# Fitting a minibinder to Shewanella phosphoglycerate mutase

The target is phosphoglycerate mutase from Shewanella: MNYRHRLNQWILAMSLLSLSTLCCALPAYSTEHKDAQIKEASSQTELVIFLVRHGEKDTGDNPSLTAEGKQRAEQLAAMLANNQLDGIYSTDYKRTQETAGPSALKQQLEIQSYDPRHLEDFSDALKAKTGRYLVVGHSNTTTALVSLLGGEPQGDIDDSSEFNRLYILNIKHTKHGNEVTSVLLRYGANH

The starting binder has 63 residues: MTLEELEKLFSEVQKFEKEMERIEKQKGKFSPEQIEAIKKILFELRIMLIDLFVMIVEERSKQ

Modelled complex:
């Protein structure tokens, strides 16, 4: 197979994927969210948790975000803007606080600290809540917390190069235990 | 749409994003303008998927 045929196959695949994705998403979005989606109040009975690692950071002890990391934090805030959050949690490090910062500003919320050394206790506290939450952590604590919440980490985060995972969990408490829906998006720059 | 169908859409979008990573790194035949347009579309698609996820899971809880 020559290069032209291979390229045409890629273009067709991307077109079909995009069209199929839009065809399924647009009708549902229009039906359920038309003009009323902005700043919708959270559910009083459901729990939705957004989990991310901090953005790209400088070197050193307790570093701040790079310019690229700051841009990633802004993109995160923009992606969540239509869903009013009830809380924002971060570990007590510059990079995680700065990653949560644009969301906290846009949502008019204070960032609450959690201790990454006590993730089981934190996961129990989160499971007792209702509403919508953003949780910012580190490569190891983010995947550990996703697992503790009953979600799917989908492999370890590469500490050296991977800043682009957005985990989205729904936790439904039932008579028979928790029902967890776990999805993953990637966002922003890849490196 | 069902939650299962939405989960499949999330998976398909993730696969597509990984393919875009490979294409971008290989300096393929796409112009910078084409790549930027695709990235803009993907960003809007992510917003729609997030909003749809929240709507569907919160609506289903009312049953």
């Amino acid at each position: 197979m020559n290069y032209r045929h291979r390229l045409n196959q890629w273009i067709l695949a991307m077109s079909l994927l995009s069209l199929s994705t839009l065809c399924c998403a647009l009708p549902a979005y229009s039906t359920e969210h038309k003009d009323a989606q902005i700043k919708e109040a959270s559910s009083q009975t459901e729990l939705v948790i957004f989990l991310v690692r901090h953005g790209e950071k400088d070197t050193g002890d307790n570093p701040s975000l790079t310019a690229e990391g700051k841009q990633r934090a802004e993109q995160l805030a923009a992606m969540l803007a239509n869903n009013q959050l009830d809380g924002i949690y971060s570990t007590d490090y510059k990079r995680t606080q700065e990653t949560a910062g644009p969301s906290a500003l846009k949502q008019q919320l204070e960032i609450q600290s959690y201790d990454p050394r006590h993730l089981e206790d934190f996961s129990d506290a989160l499971k007792a809540k209702t509403g919508r939450y953003l949780v910012v952590g580190h490569s190891n604590t983010t995947t550990a917390l996703v697992s503790l919440l009953g979600g799917e980490p989908q492999g370890d985060i590469d500490d050296s190069s991977e800043f682009n995972r957005l985990y989205i969990l729904n936790i439904k408490h039932t008579k028979h235990g928790n029902e967890v829906t776990s999805v993953l998006l990637r966002y922003g720059a890849n490196h | 749409m069902t939650l299962e169908e939405l989960e499949k859409l999330f998976s398909e979008v993730q696969k597509f994003e990984k393919e875009m990573e490979r294409i971008e790194k290989q300096k393929g035949k796409f112009s910078p303008e084409q790549i930027e347009a695709i990235k803009k579309i993907l960003f809007e698609l992510r917003i729609m998927l997030i909003d749809l996820f929240v709507m569907i899971v919160e609506e289903r809880s009312k049953q």

The binder's two helices lie across target strands bearing Phe50, Ile168, Val183 and Leu185, and against helices bearing Tyr29 and Met79. All structures and binding effects here are model predictions, and experiments might disagree.

Each variant is compared with the working design, the best so far. Mutated residues are always the binder's, and the residues they contact are the target's.

## Lys29Ile, Met48Phe, Val54Asp

Problem: Isoleucine goes in place of Lys29, phenylalanine in place of Met48 and aspartate in place of Val54. Met48 rests on Leu26 and Tyr29, Val54 on Asn83 and Arg132. How does binding change?

Solution: Predicted binding erodes badly, with no reliable pose. Burying a charge at 54 may be costly.

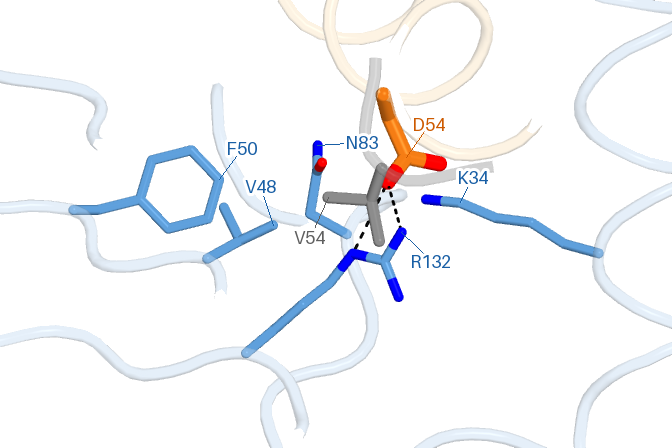
Asp54 near target Phe50, Asn83 and Arg132, with the old side chain gray, the new orange and target residues blue. The close-ups each come from a single predicted structure, whose polar contacts are dashed; only those that persist from model to model count as bonds in the text.

## Met1Ile, Ile23Val, Val54Gln

Problem: Isoleucine goes in place of Met1, valine in place of Ile23 and glutamine in place of Val54. Only Val54 has substantial contacts. Up, down or flat?

Solution: Far down in the prediction, again without a trustworthy pose. Both variants make position 54 polar, suggesting it needs a nonpolar side chain.

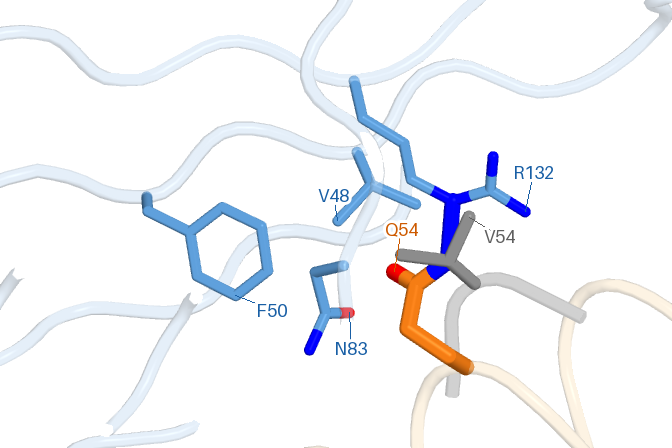
Gln54 near target Val48, Phe50 and Arg132.

## Glu12Asp, Phe16His

Problem: Aspartate goes in place of Glu12, which lacks steady contacts, and histidine in place of Phe16, which touches Leu17. Stronger or weaker?

Solution: Neither, the model says. The pose shifts and neither newcomer holds a contact, so the phenyl ring seems dispensable.

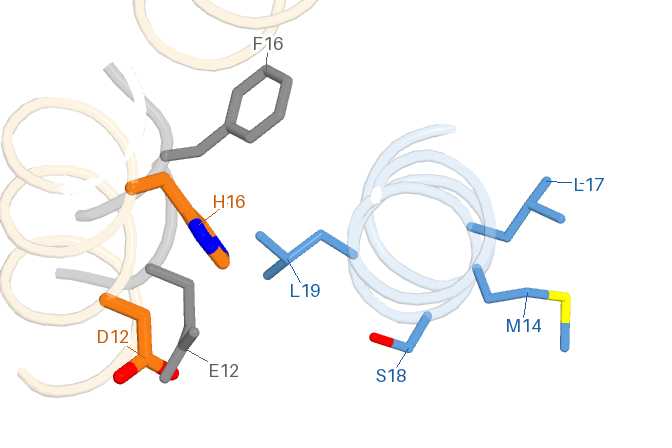
His16 and Asp12 with target Met14 and Leu17.

## Ile38Met, Glu58Lys

Problem: Methionine goes in place of the unengaged Ile38, and lysine in place of Glu58, which forms a salt bridge with Arg132. Is this bad news?

Solution: No, predicted binding rises, and this becomes the working design. Lys58 pairs with Glu40 and hydrogen-bonds to Ala41's backbone, while Met38 finds no steady partner. Nearby acidic residues may outweigh repulsion from Arg132.

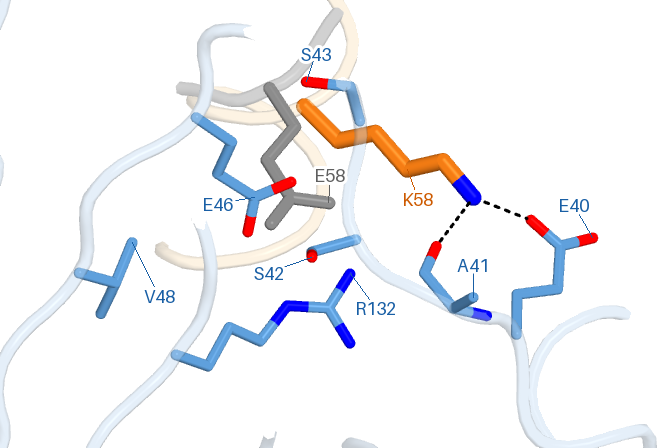
Lys58 among target Glu40, Ala41, Glu46 and Arg132.

## Gln34Phe, Met55Gln

Problem: Phenylalanine goes in place of the unengaged Gln34, and glutamine in place of Met55, which lies against Glu32. What happens to binding?

Solution: Predicted binding stays put. Gln55 keeps Glu32, and Phe34 reaches Gln9, Leu12 and Ala13. Extra contact evidently need not help.

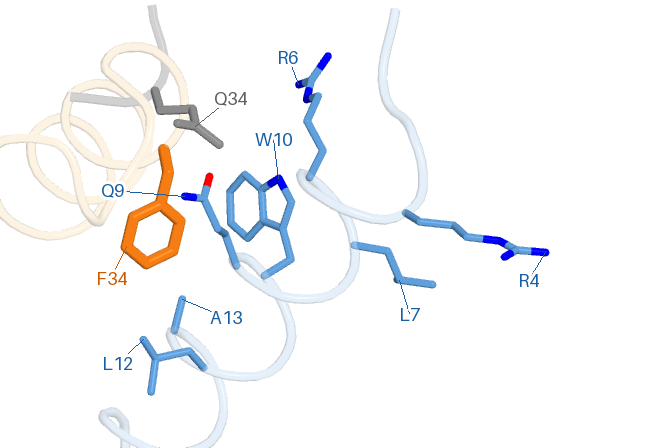
Phe34 beside target Gln9, Leu12 and Ala13.

## Glu17Phe, Met38Asn, Leu49Tyr

Problem: Phenylalanine goes in place of Glu17, asparagine in place of Met38 and tyrosine in place of Leu49. Glu17 hydrogen-bonds to Arg186's backbone, and Leu49 touches Leu185. Up, down or flat?

Solution: Flat, as modelled. Both rings meet Leu185, but the pose shifts and binder Phe10 loses Ile168 and Val183, perhaps cancelling any gain.

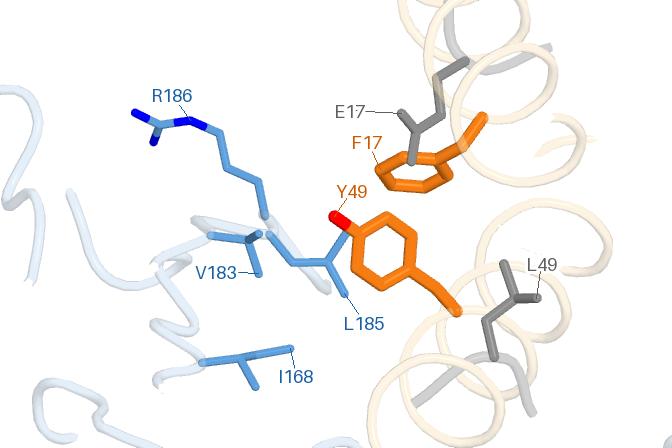
Phe17 and Tyr49 near target Leu185 and Arg186, with the old binder laid onto the new pose.

## Ile47Leu, Leu52Val, Phe53Pro

Problem: Leucine goes in place of Ile47, valine in place of Leu52 and proline in place of Phe53. Ile47 touches Met79, Leu52 grazes Ala25 and Ala28, and Phe53 covers a patch including Val48, Ile168 and Val183. Stronger or weaker?

Solution: Much weaker by prediction, with no dependable pose. Proline probably both removes an anchor and disrupts the helix.

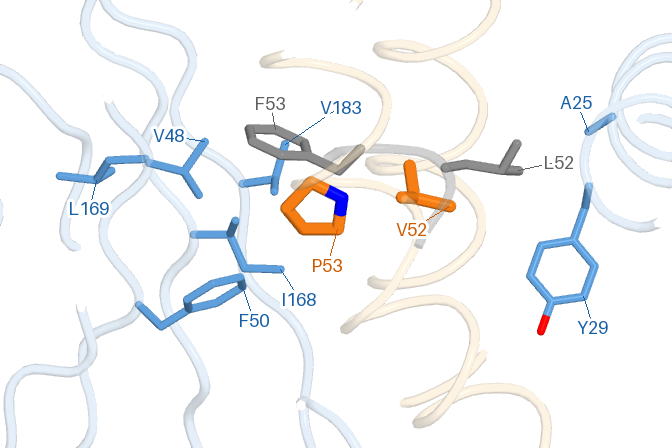
Pro53 and Val52 near target Tyr29 and Ile168, with the variant laid onto the earlier pose.

## Leu3Ile, Phe53Val, Arg60Val

Problem: Isoleucine goes in place of Leu3, and valine in place of both Phe53 and Arg60. Leu3 brushes Thr181, Phe53 covers its patch, and Arg60 sits near the like-charged Lys172. Bad news?

Solution: Yes, predicted binding suffers greatly. Val53 retains only Ile168 and Val183, and the pose moves. Valine suits this greasy surface chemically but is probably too small.

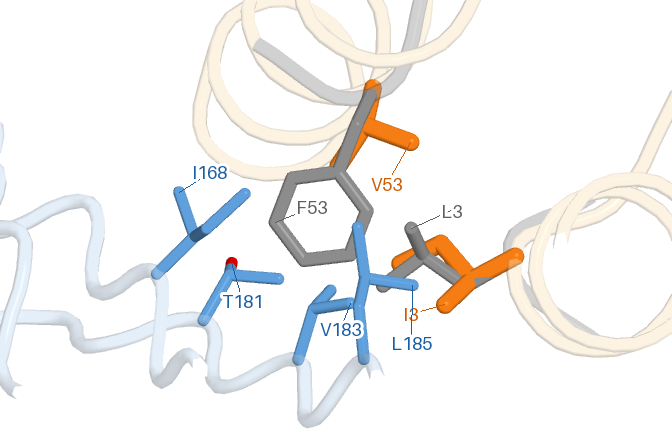
Val53 and Ile3 near target Ile168 and Val183, with the old binder laid onto the new pose.

## Leu9Phe, Gln14Arg, Glu17Leu

Problem: Phenylalanine goes in place of Leu9, arginine in place of Gln14 and leucine in place of Glu17. The originals contact Thr21, Gln154 and Arg186, respectively. How does binding respond?

Solution: Predicted binding drops steeply, leaving no credible pose. Arg14 might repel Arg186, or Phe9 might crowd its neighbours.

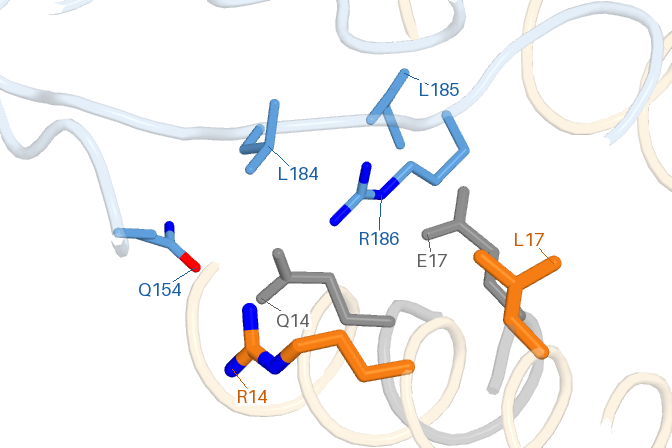
Leu17 and Arg14 near target Gln154 and Arg186, with the variant laid onto the earlier pose.

## Phe16Lys, Ile41Leu

Problem: Lysine goes in place of Phe16, which touches Ala13 and Leu17, and leucine in place of Ile41, which touches Trp10. Up, down or flat?

Solution: Sharply down in the model. Leu41 adds Ala13, Met14 and Leu17, and Lys16 meets Leu19, but binder Phe10 loses Ile168. A charge may suit this greasy stretch poorly.

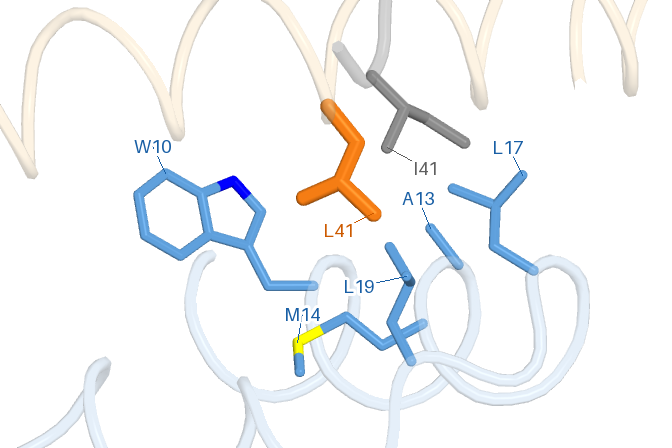
Leu41 beside target Trp10, Ala13, Met14 and Leu17.

## Glu12Asp, Phe30Asn, Leu52Phe

Problem: Aspartate goes in place of Glu12, asparagine in place of Phe30 and phenylalanine in place of Leu52. Glu12 grazes Leu17, Leu52 grazes Ala25 and Ala28, and Phe30 has no steady partner. Stronger or weaker?

Solution: Predicted to be far weaker, with no convincing pose. Asp12 was tolerated earlier, so crowding at 52 or a disturbed binder loop at 30 seems likelier.

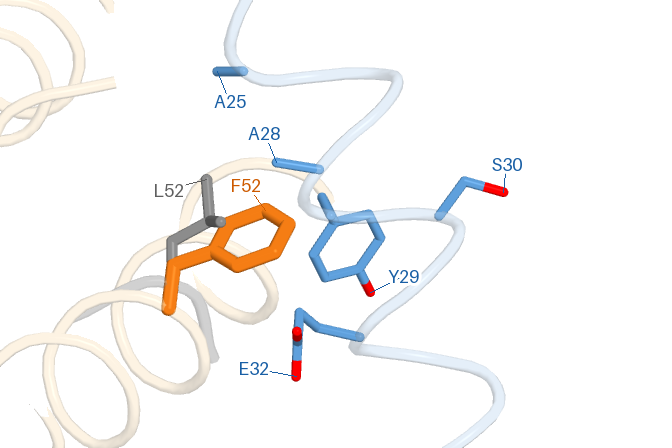
Phe52 near target Ala25, Ala28 and Tyr29, with the variant laid onto the earlier pose.

## Glu24Asp, Lys58Pro

Problem: Aspartate goes in place of Glu24, which hydrogen-bonds to Asn190, and proline in place of Lys58, the partner of Glu40. Bad news?

Solution: Yes, predicted binding falls a long way. Both interactions vanish and the pose shifts. Proline probably distorts the helix's end as well.

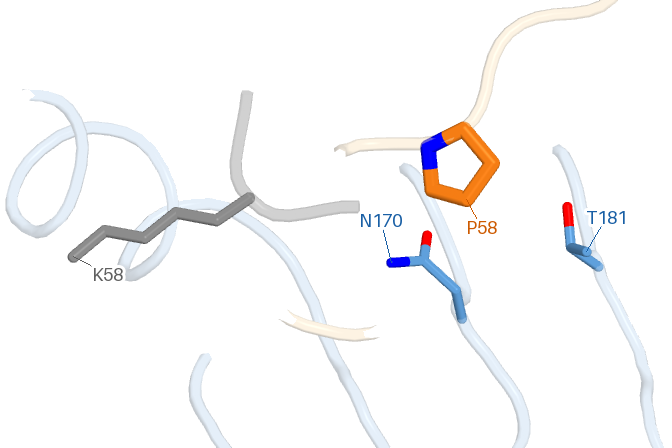
Pro58 near target Asn170 and Thr181, with the old binder laid onto the new pose.

## Glu17Ala, Arg46Met

Problem: Alanine goes in place of Glu17 and methionine in place of Arg46. Both originals hydrogen-bond to Arg186's backbone, and Arg46 also lies on Met79 and Leu185. What does this do to binding?

Solution: Predicted binding holds. Ala17 loses contact, while Met46 keeps Met79 and Leu185 and adds Tyr187. Packing may matter more here than the hydrogen bonds.

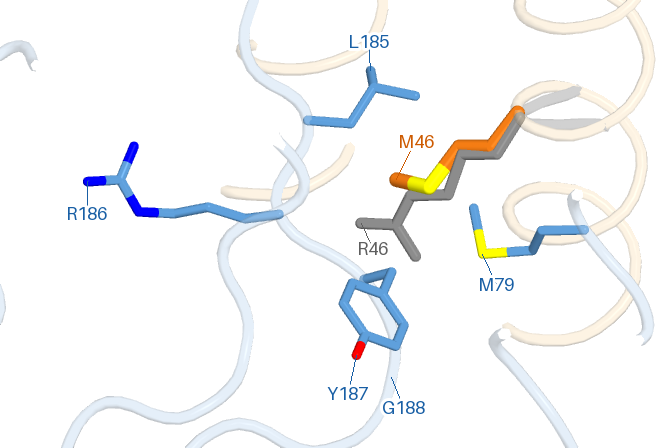
Met46 against target Met79, Leu185 and Tyr187.

## Glu12Lys, Lys29Phe, Ile50Val

Problem: Lysine goes in place of Glu12, phenylalanine in place of Lys29 and valine in place of Ile50. The first two contribute little contact, while Ile50 nestles among Phe50, Met79, Leu80, Leu166 and Leu185. Up, down or flat?

Solution: Down, in the prediction. Val50 reaches only the target's Phe50, so one missing methyl group may leave the pocket underfilled.

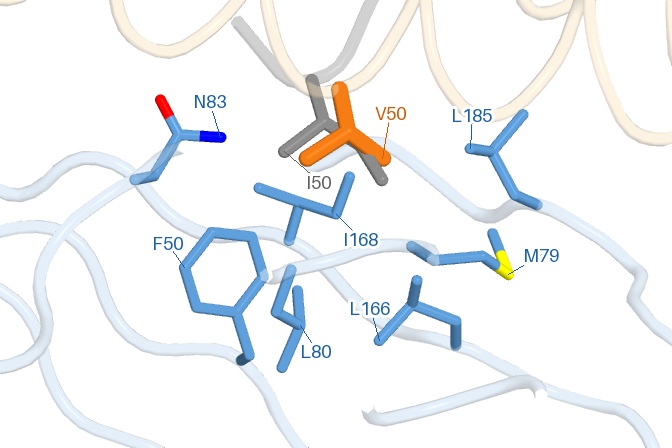
Val50 facing target Phe50, Met79, Leu80 and Leu185.

## Glu21Tyr, Ile23Leu, Phe30Ala

Problem: Tyrosine goes in place of Glu21, leucine in place of Ile23 and alanine in place of Phe30. Only Glu21 has a steady partner, Asn190. Stronger or weaker?

Solution: Weaker, as computed. Tyr21 keeps Asn190 and hydrogen-bonds to Gly188's backbone, but the pose shifts and binder Phe43 leaves Met79. The contacts point to no clear cause.

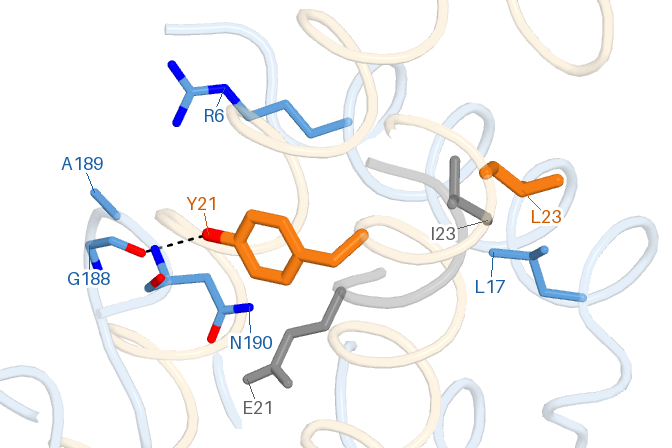
Tyr21 and Leu23 with target Gly188 and Asn190.

## Gln14Leu, Phe16Leu, Gln34Glu

Problem: Leucine goes in place of both Gln14 and Phe16, and glutamate in place of the unengaged Gln34. Gln14 hydrogen-bonds to Gln154, and Phe16 touches Ala13 and Leu17. Bad news?

Solution: No, the prediction is neutral. Leu14 settles on Leu184 and Arg186, and binder Leu16 on target Leu16. Packing apparently substitutes for the hydrogen bond.

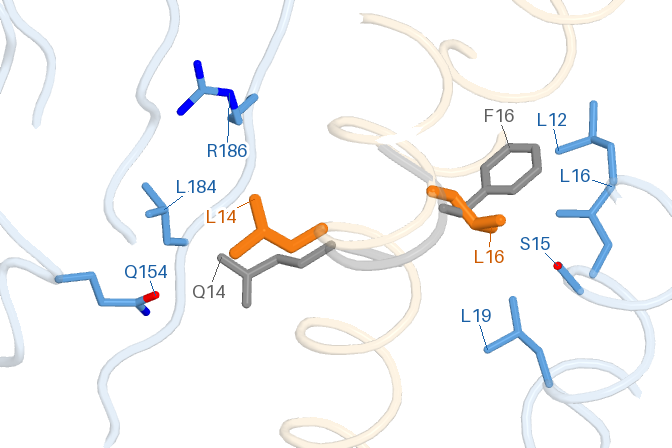
Binder Leu14 and Leu16 near target Leu16, Leu184 and Arg186.

## Phe16Leu, Glu17Leu, Met55Ile

Problem: Leucine goes in place of both Phe16 and Glu17, and isoleucine in place of Met55. Phe16 touches Ala13 and Leu17, Glu17 bonds to Arg186's backbone, and Met55 touches Glu32. How does binding change?

Solution: Predicted binding improves, giving a new working design. Leu16 meets target Leu17 and Thr21, Ile55 adds Ala36, and binder Leu17 only skims Arg186, whose backbone now bonds to binder Gln14. Snugger nonpolar packing may explain it, though no mutation is isolated.

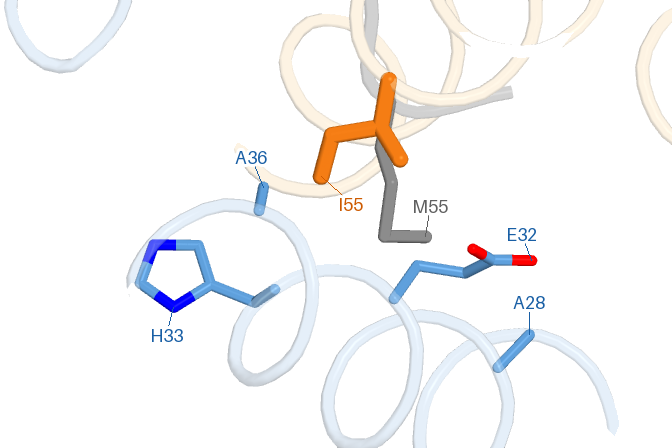
Ile55 beside target Glu32 and Ala36.

## Glu19Leu, Glu21Arg, Arg60Glu

Problem: Leucine goes in place of the unengaged Glu19, arginine in place of Glu21 and glutamate in place of Arg60. Glu21 touches Asn190, and Arg60's backbone hydrogen-bonds to Lys172. Up, down or flat?

Solution: Down, the model says. Glu60 loses its contact, and Arg21 lands near Arg186, where like charges probably repel.

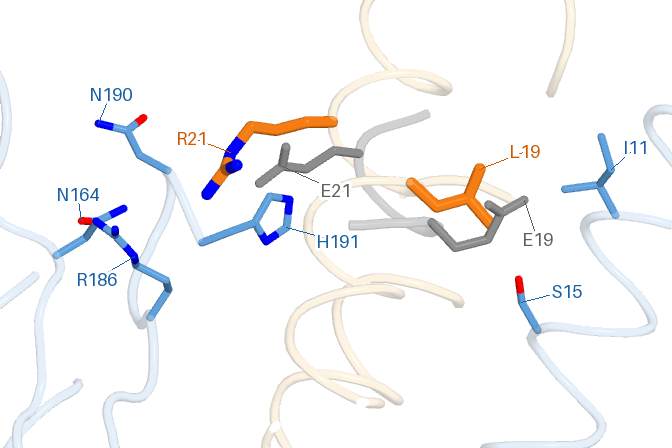
Arg21 and Leu19 with target Ser15, Arg186 and Asn190.

## The final design

The best design carries Leu16, Leu17, Met38, Ile55 and Lys58: MTLEELEKLFSEVQKLLKEMERIEKQKGKFSPEQIEAMKKILFELRIMLIDLFVIIVKERSKQ

It is predicted to bind far better than the start, with a confidently modelled interface.

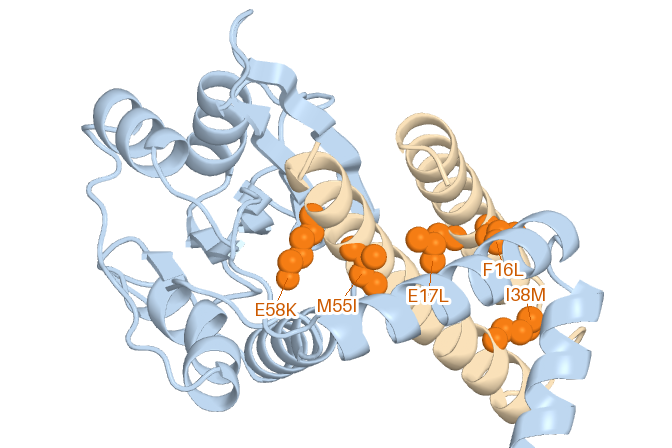
The final complex, target pale blue and binder pale orange, with changed side chains as orange spheres.

## What this target wants

The predictions favor a well-filled nonpolar core on the binder's second helix: a large ring at 53 over target Ile168 and Val183, isoleucine at 50 against target Phe50 and Met79, and valine at 54. Binder Phe10 packs on the same strands, and Asp51 hydrogen-bonds to target Asn82 and Asn83, though neither was mutated.

Around that core, they favor aliphatic side chains at binder positions 16, 17 and 55, and lysine at 58. That lysine ends up against target Glu46, without its earlier salt bridge. Positions 14 and 46 appear to accept packing in exchange for hydrogen bonds.

They disfavor shrinking 50 or 53, making 54 polar, putting proline in the second helix and adding positive charge near target Arg186. Since every variant combines mutations, each of these lessons is an inference.